User: What surface does this nanobody cover on its target, a lasso peptide biosynthesis PqqD family chaperone from Bacillales?

Target: MTTPSGVFAGQTVIRAEGFLVSDMGGDKVMMSVSTGKYYNLGQTGGRIWELLSEPSTLEGLVDELCTEYEIDREACERQVTAFLAQLTEQGLIQIRSDEA

Starting nanobody: EVQLVESGGGLVQPGGSLRLSCAASGRTISTYSMAWYRQAPGKGRELVAGITTDGSTNYADSVKGRFTISRDNAKNTLYLQMNSLRPEDTAVYYCAAIRQRFLLMFPNTSKGVNYWGQGTLVTVSS

Expert: It covers a helical patch around target Thr44, Gln79 and Phe83, flanked by the Tyr69 to Ile71 loop and by strand residues Asp27 and Asn40 to Gly42. The nanobody's CDR3 loop makes nearly all the contacts. The structures and binding effects, however plausible, are computed rather than measured.

User: What does F106Y in the binder do in the first trial?

Expert: Predicted binding is far weaker. Binder Phe106 hydrogen-bonds to target Glu70, backbone to backbone, whereas the variant cannot be placed reliably. Tyrosine could make the same bond, so the added hydroxyl may be poorly accommodated.

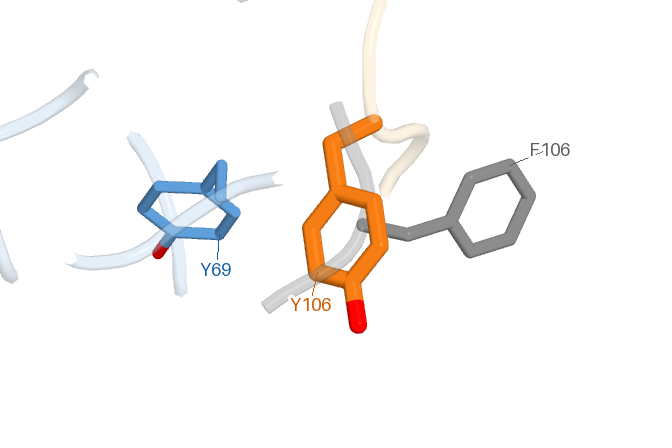
F106Y beside target Tyr69, with the old side chain gray, the new one orange and target residues blue. Each close-up shows one of several predicted models, with close polar atoms joined by dashes; the text counts only contacts that most of the models share.

User: What about N58V with L103A?

Expert: This is expected to be a much weaker binder. Binder Asn58, in CDR2, only grazes target Glu70, while Leu103 rests against target Thr44, Gln79 and Phe83. No dependable pose remains. Losing leucine's nonpolar bulk is a plausible cause, though neither change is isolated.

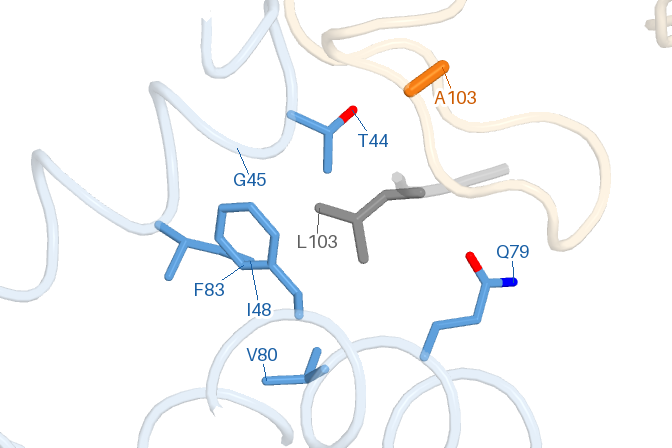
L103A overlaid on the earlier pose, near target Thr44, Gln79 and Phe83.

User: And L103N with L104R?

Expert: The pair is predicted to destabilize the complex greatly, leaving its arrangement uncertain. Asparagine puts a polar amide where binder Leu103 meets target Phe83, which may spoil the packing. Leu104 bonds to target Gln79 through its backbone, and arginine's own effect is unknown.

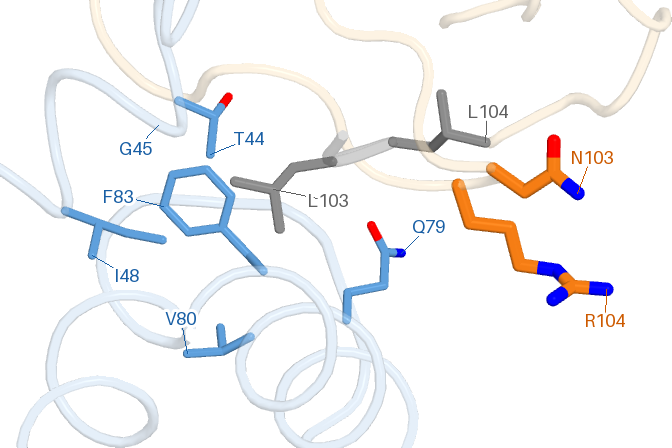
L103N and L104R on the earlier pose, with target Thr44, Gln79 and Phe83.

User: How do F102N and L104E fare?

Expert: They are far inferior by the score, with no trustworthy placement. The binder gives up the Phe102 ring that lies against target Phe83 and Gln86, and adds a negative charge at 104. Either could contribute.

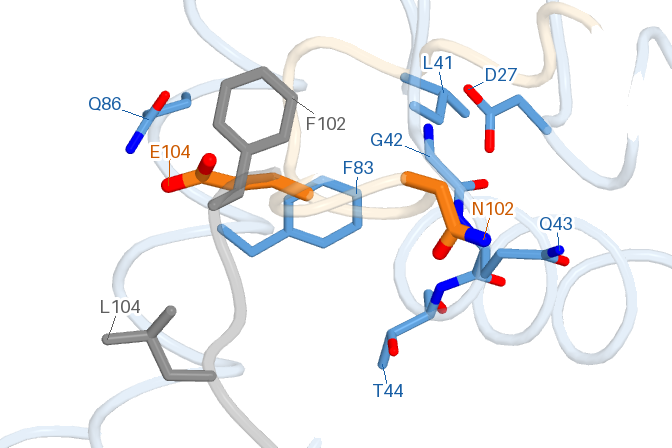
F102N and L104E on the earlier pose, with target Leu41, Phe83 and Gln86.

User: What does L104K do?

Expert: It is predicted to bind more tightly and becomes the best design so far. Lys104 keeps the backbone bond to target Gln79. Elsewhere, binder Arg101 gains a hydrogen bond to the target's Asn40 backbone, while Val113 loses its bond to target Gln43. A polar side chain may suit 104, but the local contacts do not explain the gain.

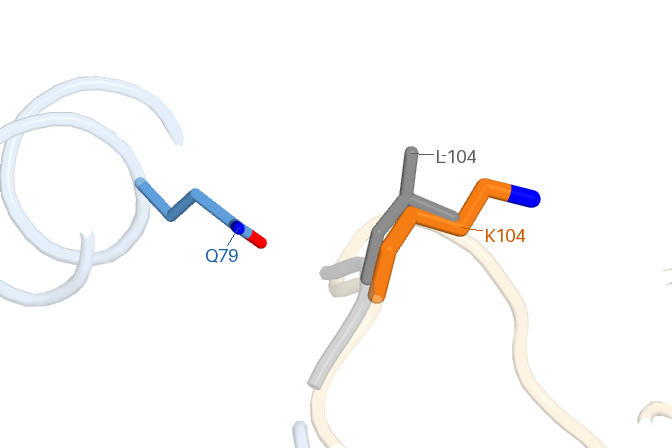
L104K beside target Gln79.

User: With Lys104 carried forward, what about F106Y and K111I?

Expert: Predicted binding is much weaker, and the pose is unresolved. Binder Phe106 has its backbone bond to target Glu70 beforehand, while Lys111 has no lasting contact. F106Y is damaging alone, so this says little about isoleucine.

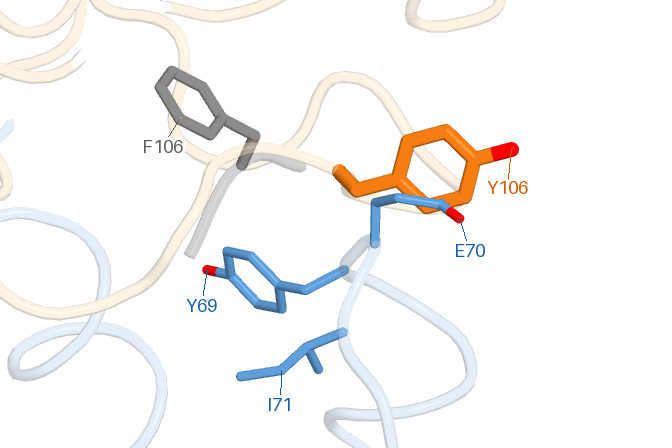
F106Y on the earlier pose, beside target Tyr69, Glu70 and Ile71.

User: What happens with N58R and R99E?

Expert: The variant is expected to be a weaker binder. Arg99's salt bridge to target Asp27 gives way to neighboring negative charges. Binder Arg58 gains a salt bridge to target Asp72, and Arg101 trades its bond to target Asn40 for a bridge to Asp27, but these apparently cannot offset the repulsion.

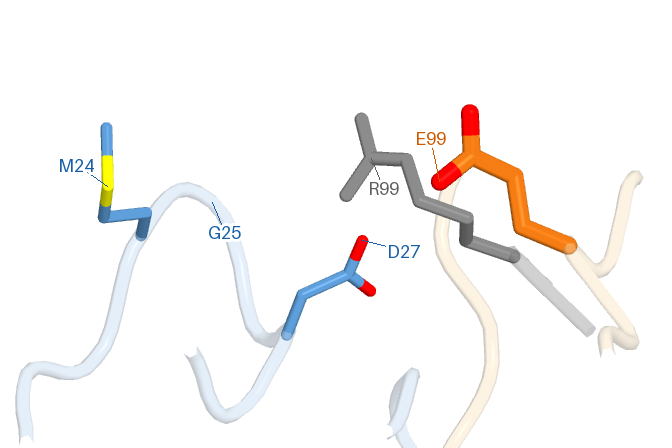
R99E near target Met24, Gly25 and Asp27.

User: And R99E with M105F?

Expert: This trial is far inferior by the score and yields no reliable pose. Besides reversing the charge facing target Asp27, it replaces flexible Met105, nestled among target Tyr69, Ile71, Cys76 and Gln79, with a rigid ring. Both may hurt.

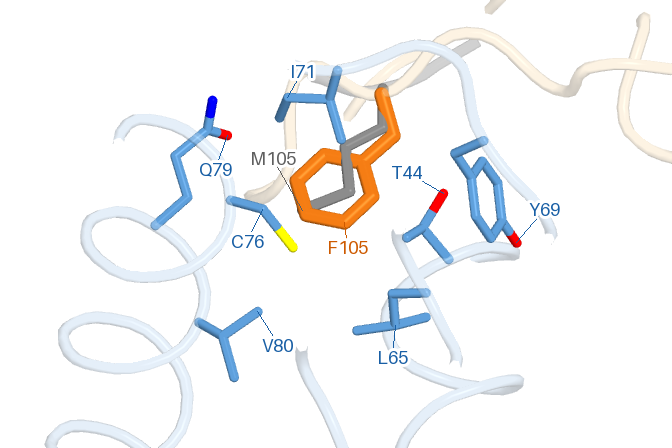
M105F among target Tyr69, Ile71, Cys76 and Gln79.

User: How about F102R with K111F?

Expert: It is predicted to bind far more weakly, and its placement is unclear. In the best design so far, Phe102 contacts target Ala82 and Phe83, a nonpolar surface probably ill suited to arginine. Binder Lys111 has no steady partner, but its replacement may also matter.

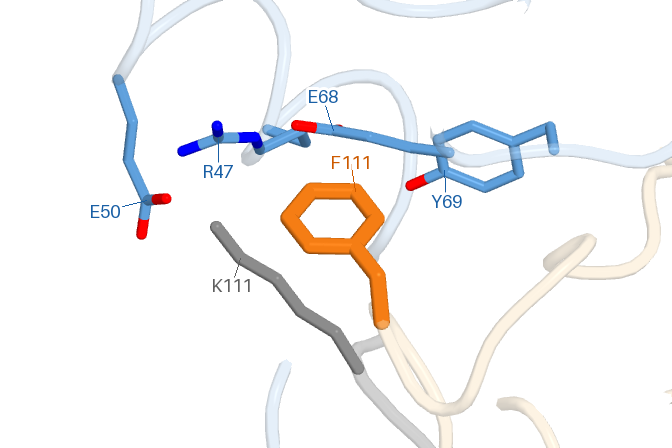
K111F on the earlier pose, with target Arg47, Glu50 and Glu68.

User: What does K111W do alone?

Expert: It is predicted to destabilize the complex severely, and no convincing pose emerges. Since binder Lys111 makes no persistent target contact, the contacts do not explain this. Its charge, or its effect on the loop's shape, might matter.

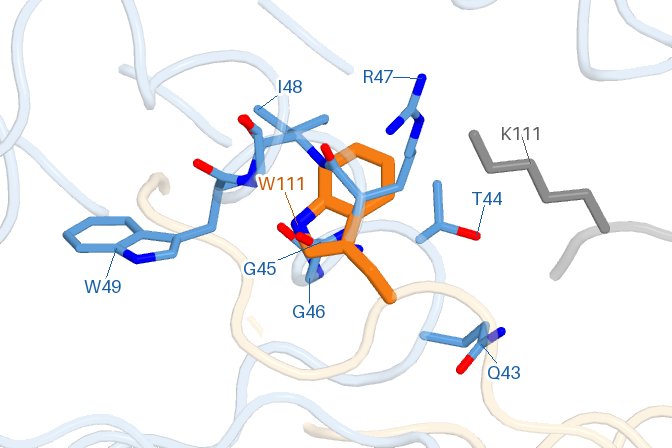
K111W on the earlier pose, with target Gln43, Arg47 and Glu50.

User: And R101N with V113W?

Expert: Predicted binding is far weaker, with no settled arrangement. Binder Arg101 lies along target Asn40, Leu41 and Gly42 and bonds to the Asn40 backbone, while Val113 just brushes target Gln43. Asparagine may cover too little of the strand, or tryptophan may crowd the edge.

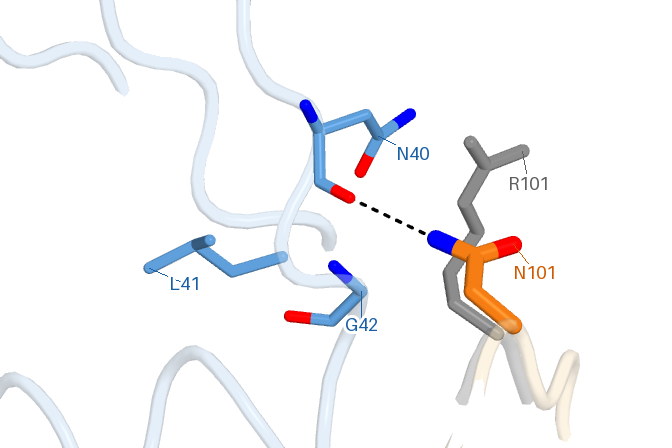
R101N beside target Asn40, Leu41 and Gly42.

User: What comes of I29F with K104T?

Expert: This is expected to be a stronger binder, and both changes are carried forward. Thr104 keeps the backbone bond to target Gln79 and adds another hydrogen bond to it, as a short hydroxyl-bearing side chain can. Binder position 29, in CDR1, has no steady contact before or after, so threonine is the likelier contributor, though unproven.

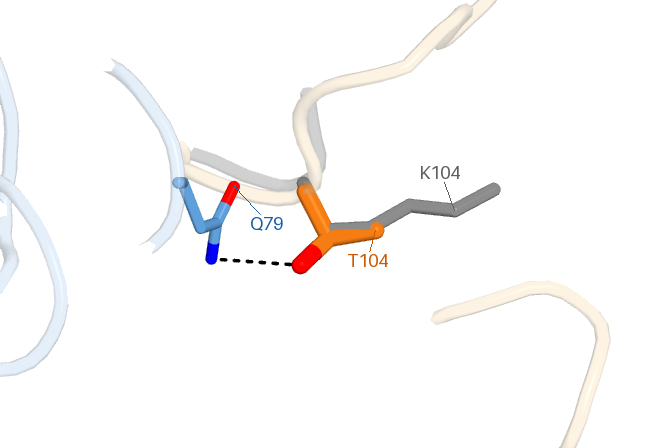
K104T beside target Gln79.

User: How do N108K and S110G fare?

Expert: Together they are superior by the score and join the best design so far. Binder Asn108 hydrogen-bonds to the backbones of target Thr67, Tyr69 and Glu70. Lys108 instead reaches the target's Cys66 backbone and lies along Thr67 to Glu70, keeping the backbone bond with Glu68. Positive charge may suit this acidic stretch. Binder Phe102 loses contact with target Gln86. Position 110 has no regular contact either way, but glycine could help the loop bend, so credit stays with the pair.

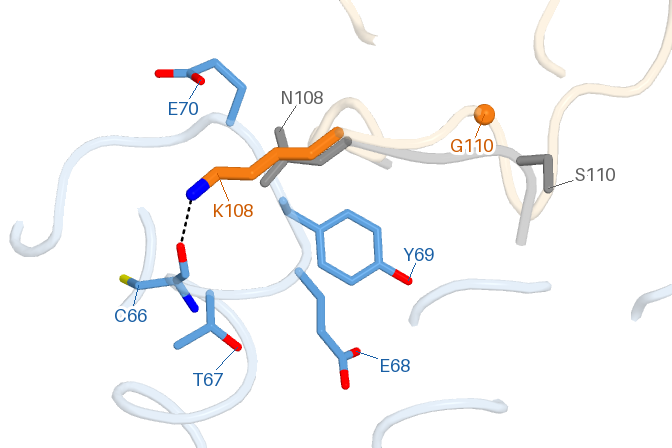
N108K and S110G with target Cys66 through Glu70.

User: What about R101Q with M105F?

Expert: The variant is predicted to bind much more weakly. Gln101 only skims target Asn40, losing arginine's hydrogen bond, and binder Phe102 loses contact with target Leu41. Phe105 retains methionine's neighbors and adds target Thr44, Leu65 and Val80. Those extra contacts may reflect crowding, or may simply fail to repay the loss at 101.

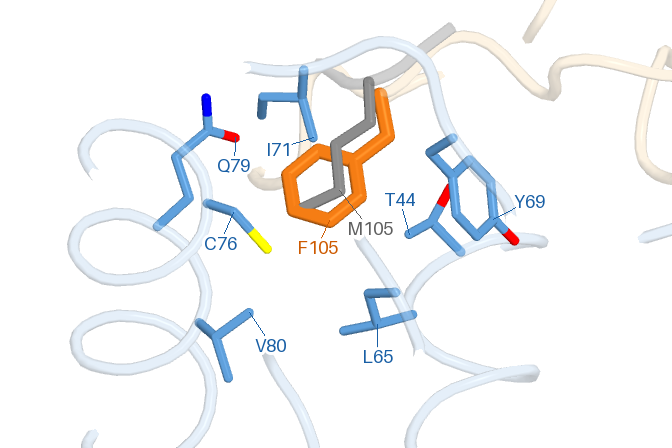
M105F among target Thr44, Leu65, Tyr69 and Val80.

User: And L103G with M105G?

Expert: Predicted binding is far weaker, and the pose shifts. Gly103 makes a backbone bond to target Gln79 but loses leucine's packing, while Gly105 scarcely reaches the target's Tyr69 to Ile71 loop. Binder Thr104 loses its bonds to Gln79, Phe102 moves from target Leu41 to Thr44, and Lys111 approaches the like-charged target Arg47. The two hydrophobic side chains together appear to anchor CDR3.

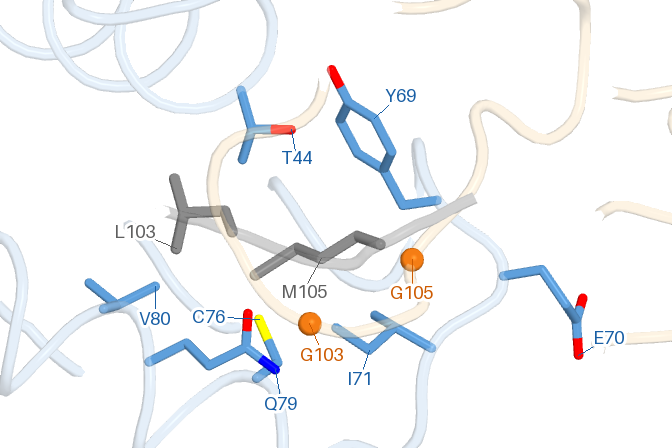
L103G and M105G with target Thr44, Tyr69, Ile71 and Gln79.

User: What does K108E do?

Expert: It is predicted to destabilize the complex greatly. Binder Lys108 runs along target Cys66 to Glu70, whereas the glutamate variant finds no credible placement. Repulsion from target Glu68 and Glu70 would fit, since neutral asparagine and positive lysine are both accommodated.

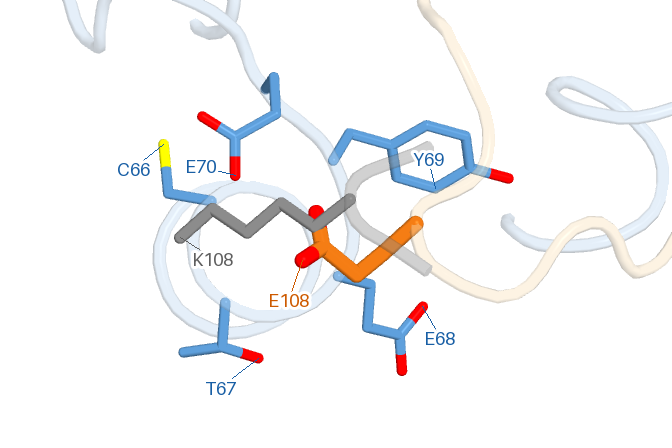
K108E beside target Cys66, Glu68 and Glu70.

User: How about R99D with R101N?

Expert: This is expected to be a weaker binder. Asp99 replaces the salt bridge to target Asp27 with a like charge. Asn101 keeps the bond to the target's Asn40 backbone but loses arginine's packing against Asn40 and Gly42, while binder Phe102 regains target Gln86. Repulsion and reduced packing could each contribute.

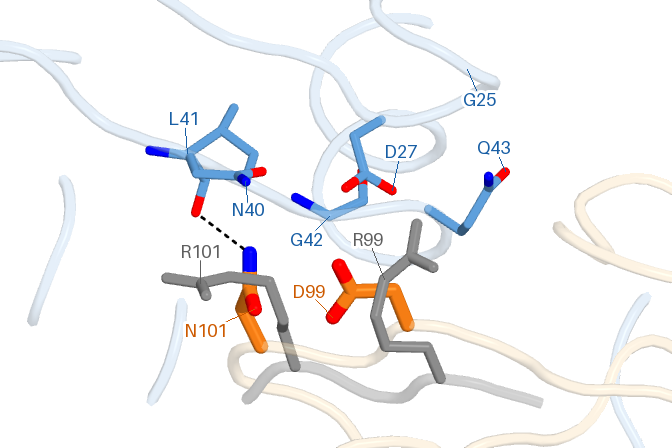
R99D and R101N with target Asp27, Asn40 and Gly42.

User: Which design ranks highest overall?

Expert: The one carrying I29F, L104T, N108K and S110G relative to the start. Its predicted binding is far stronger than the starting design's, and its interface is modelled with confidence.

Its sequence: EVQLVESGGGLVQPGGSLRLSCAASGRTFSTYSMAWYRQAPGKGRELVAGITTDGSTNYADSVKGRFTISRDNAKNTLYLQMNSLRPEDTAVYYCAAIRQRFLTMFPKTGKGVNYWGQGTLVTVSS

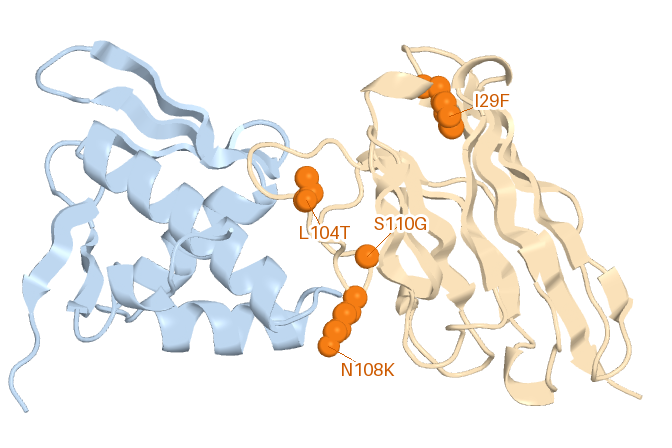
The whole final complex, target pale blue and binder pale orange, with side chains that differ from the start as orange spheres.

User: What does this target want from a binder?

Expert: The predictions favor a CDR3 with a hydrophobic center: aromatic Phe102 and aliphatic Leu103 against target Phe83, and flexible Met105 among target Tyr69, Ile71 and Cys76. Around it they favor Arg99 opposite target Asp27, long Arg101 along the target's Asn40 strand, a small hydrogen-bonding Thr104 at target Gln79, and Lys108 beside target Glu68 and Glu70. Much of this rests on paired changes, so individual shares are uncertain.

They disfavor acidic residues at binder 99 or 108, small or polar replacements in the hydrophobic center, and, in the pairs tried, phenylalanine at 105. They also favor keeping binder Phe106 and Lys111, where tyrosine and tryptophan, respectively, cost far more than the contacts would suggest.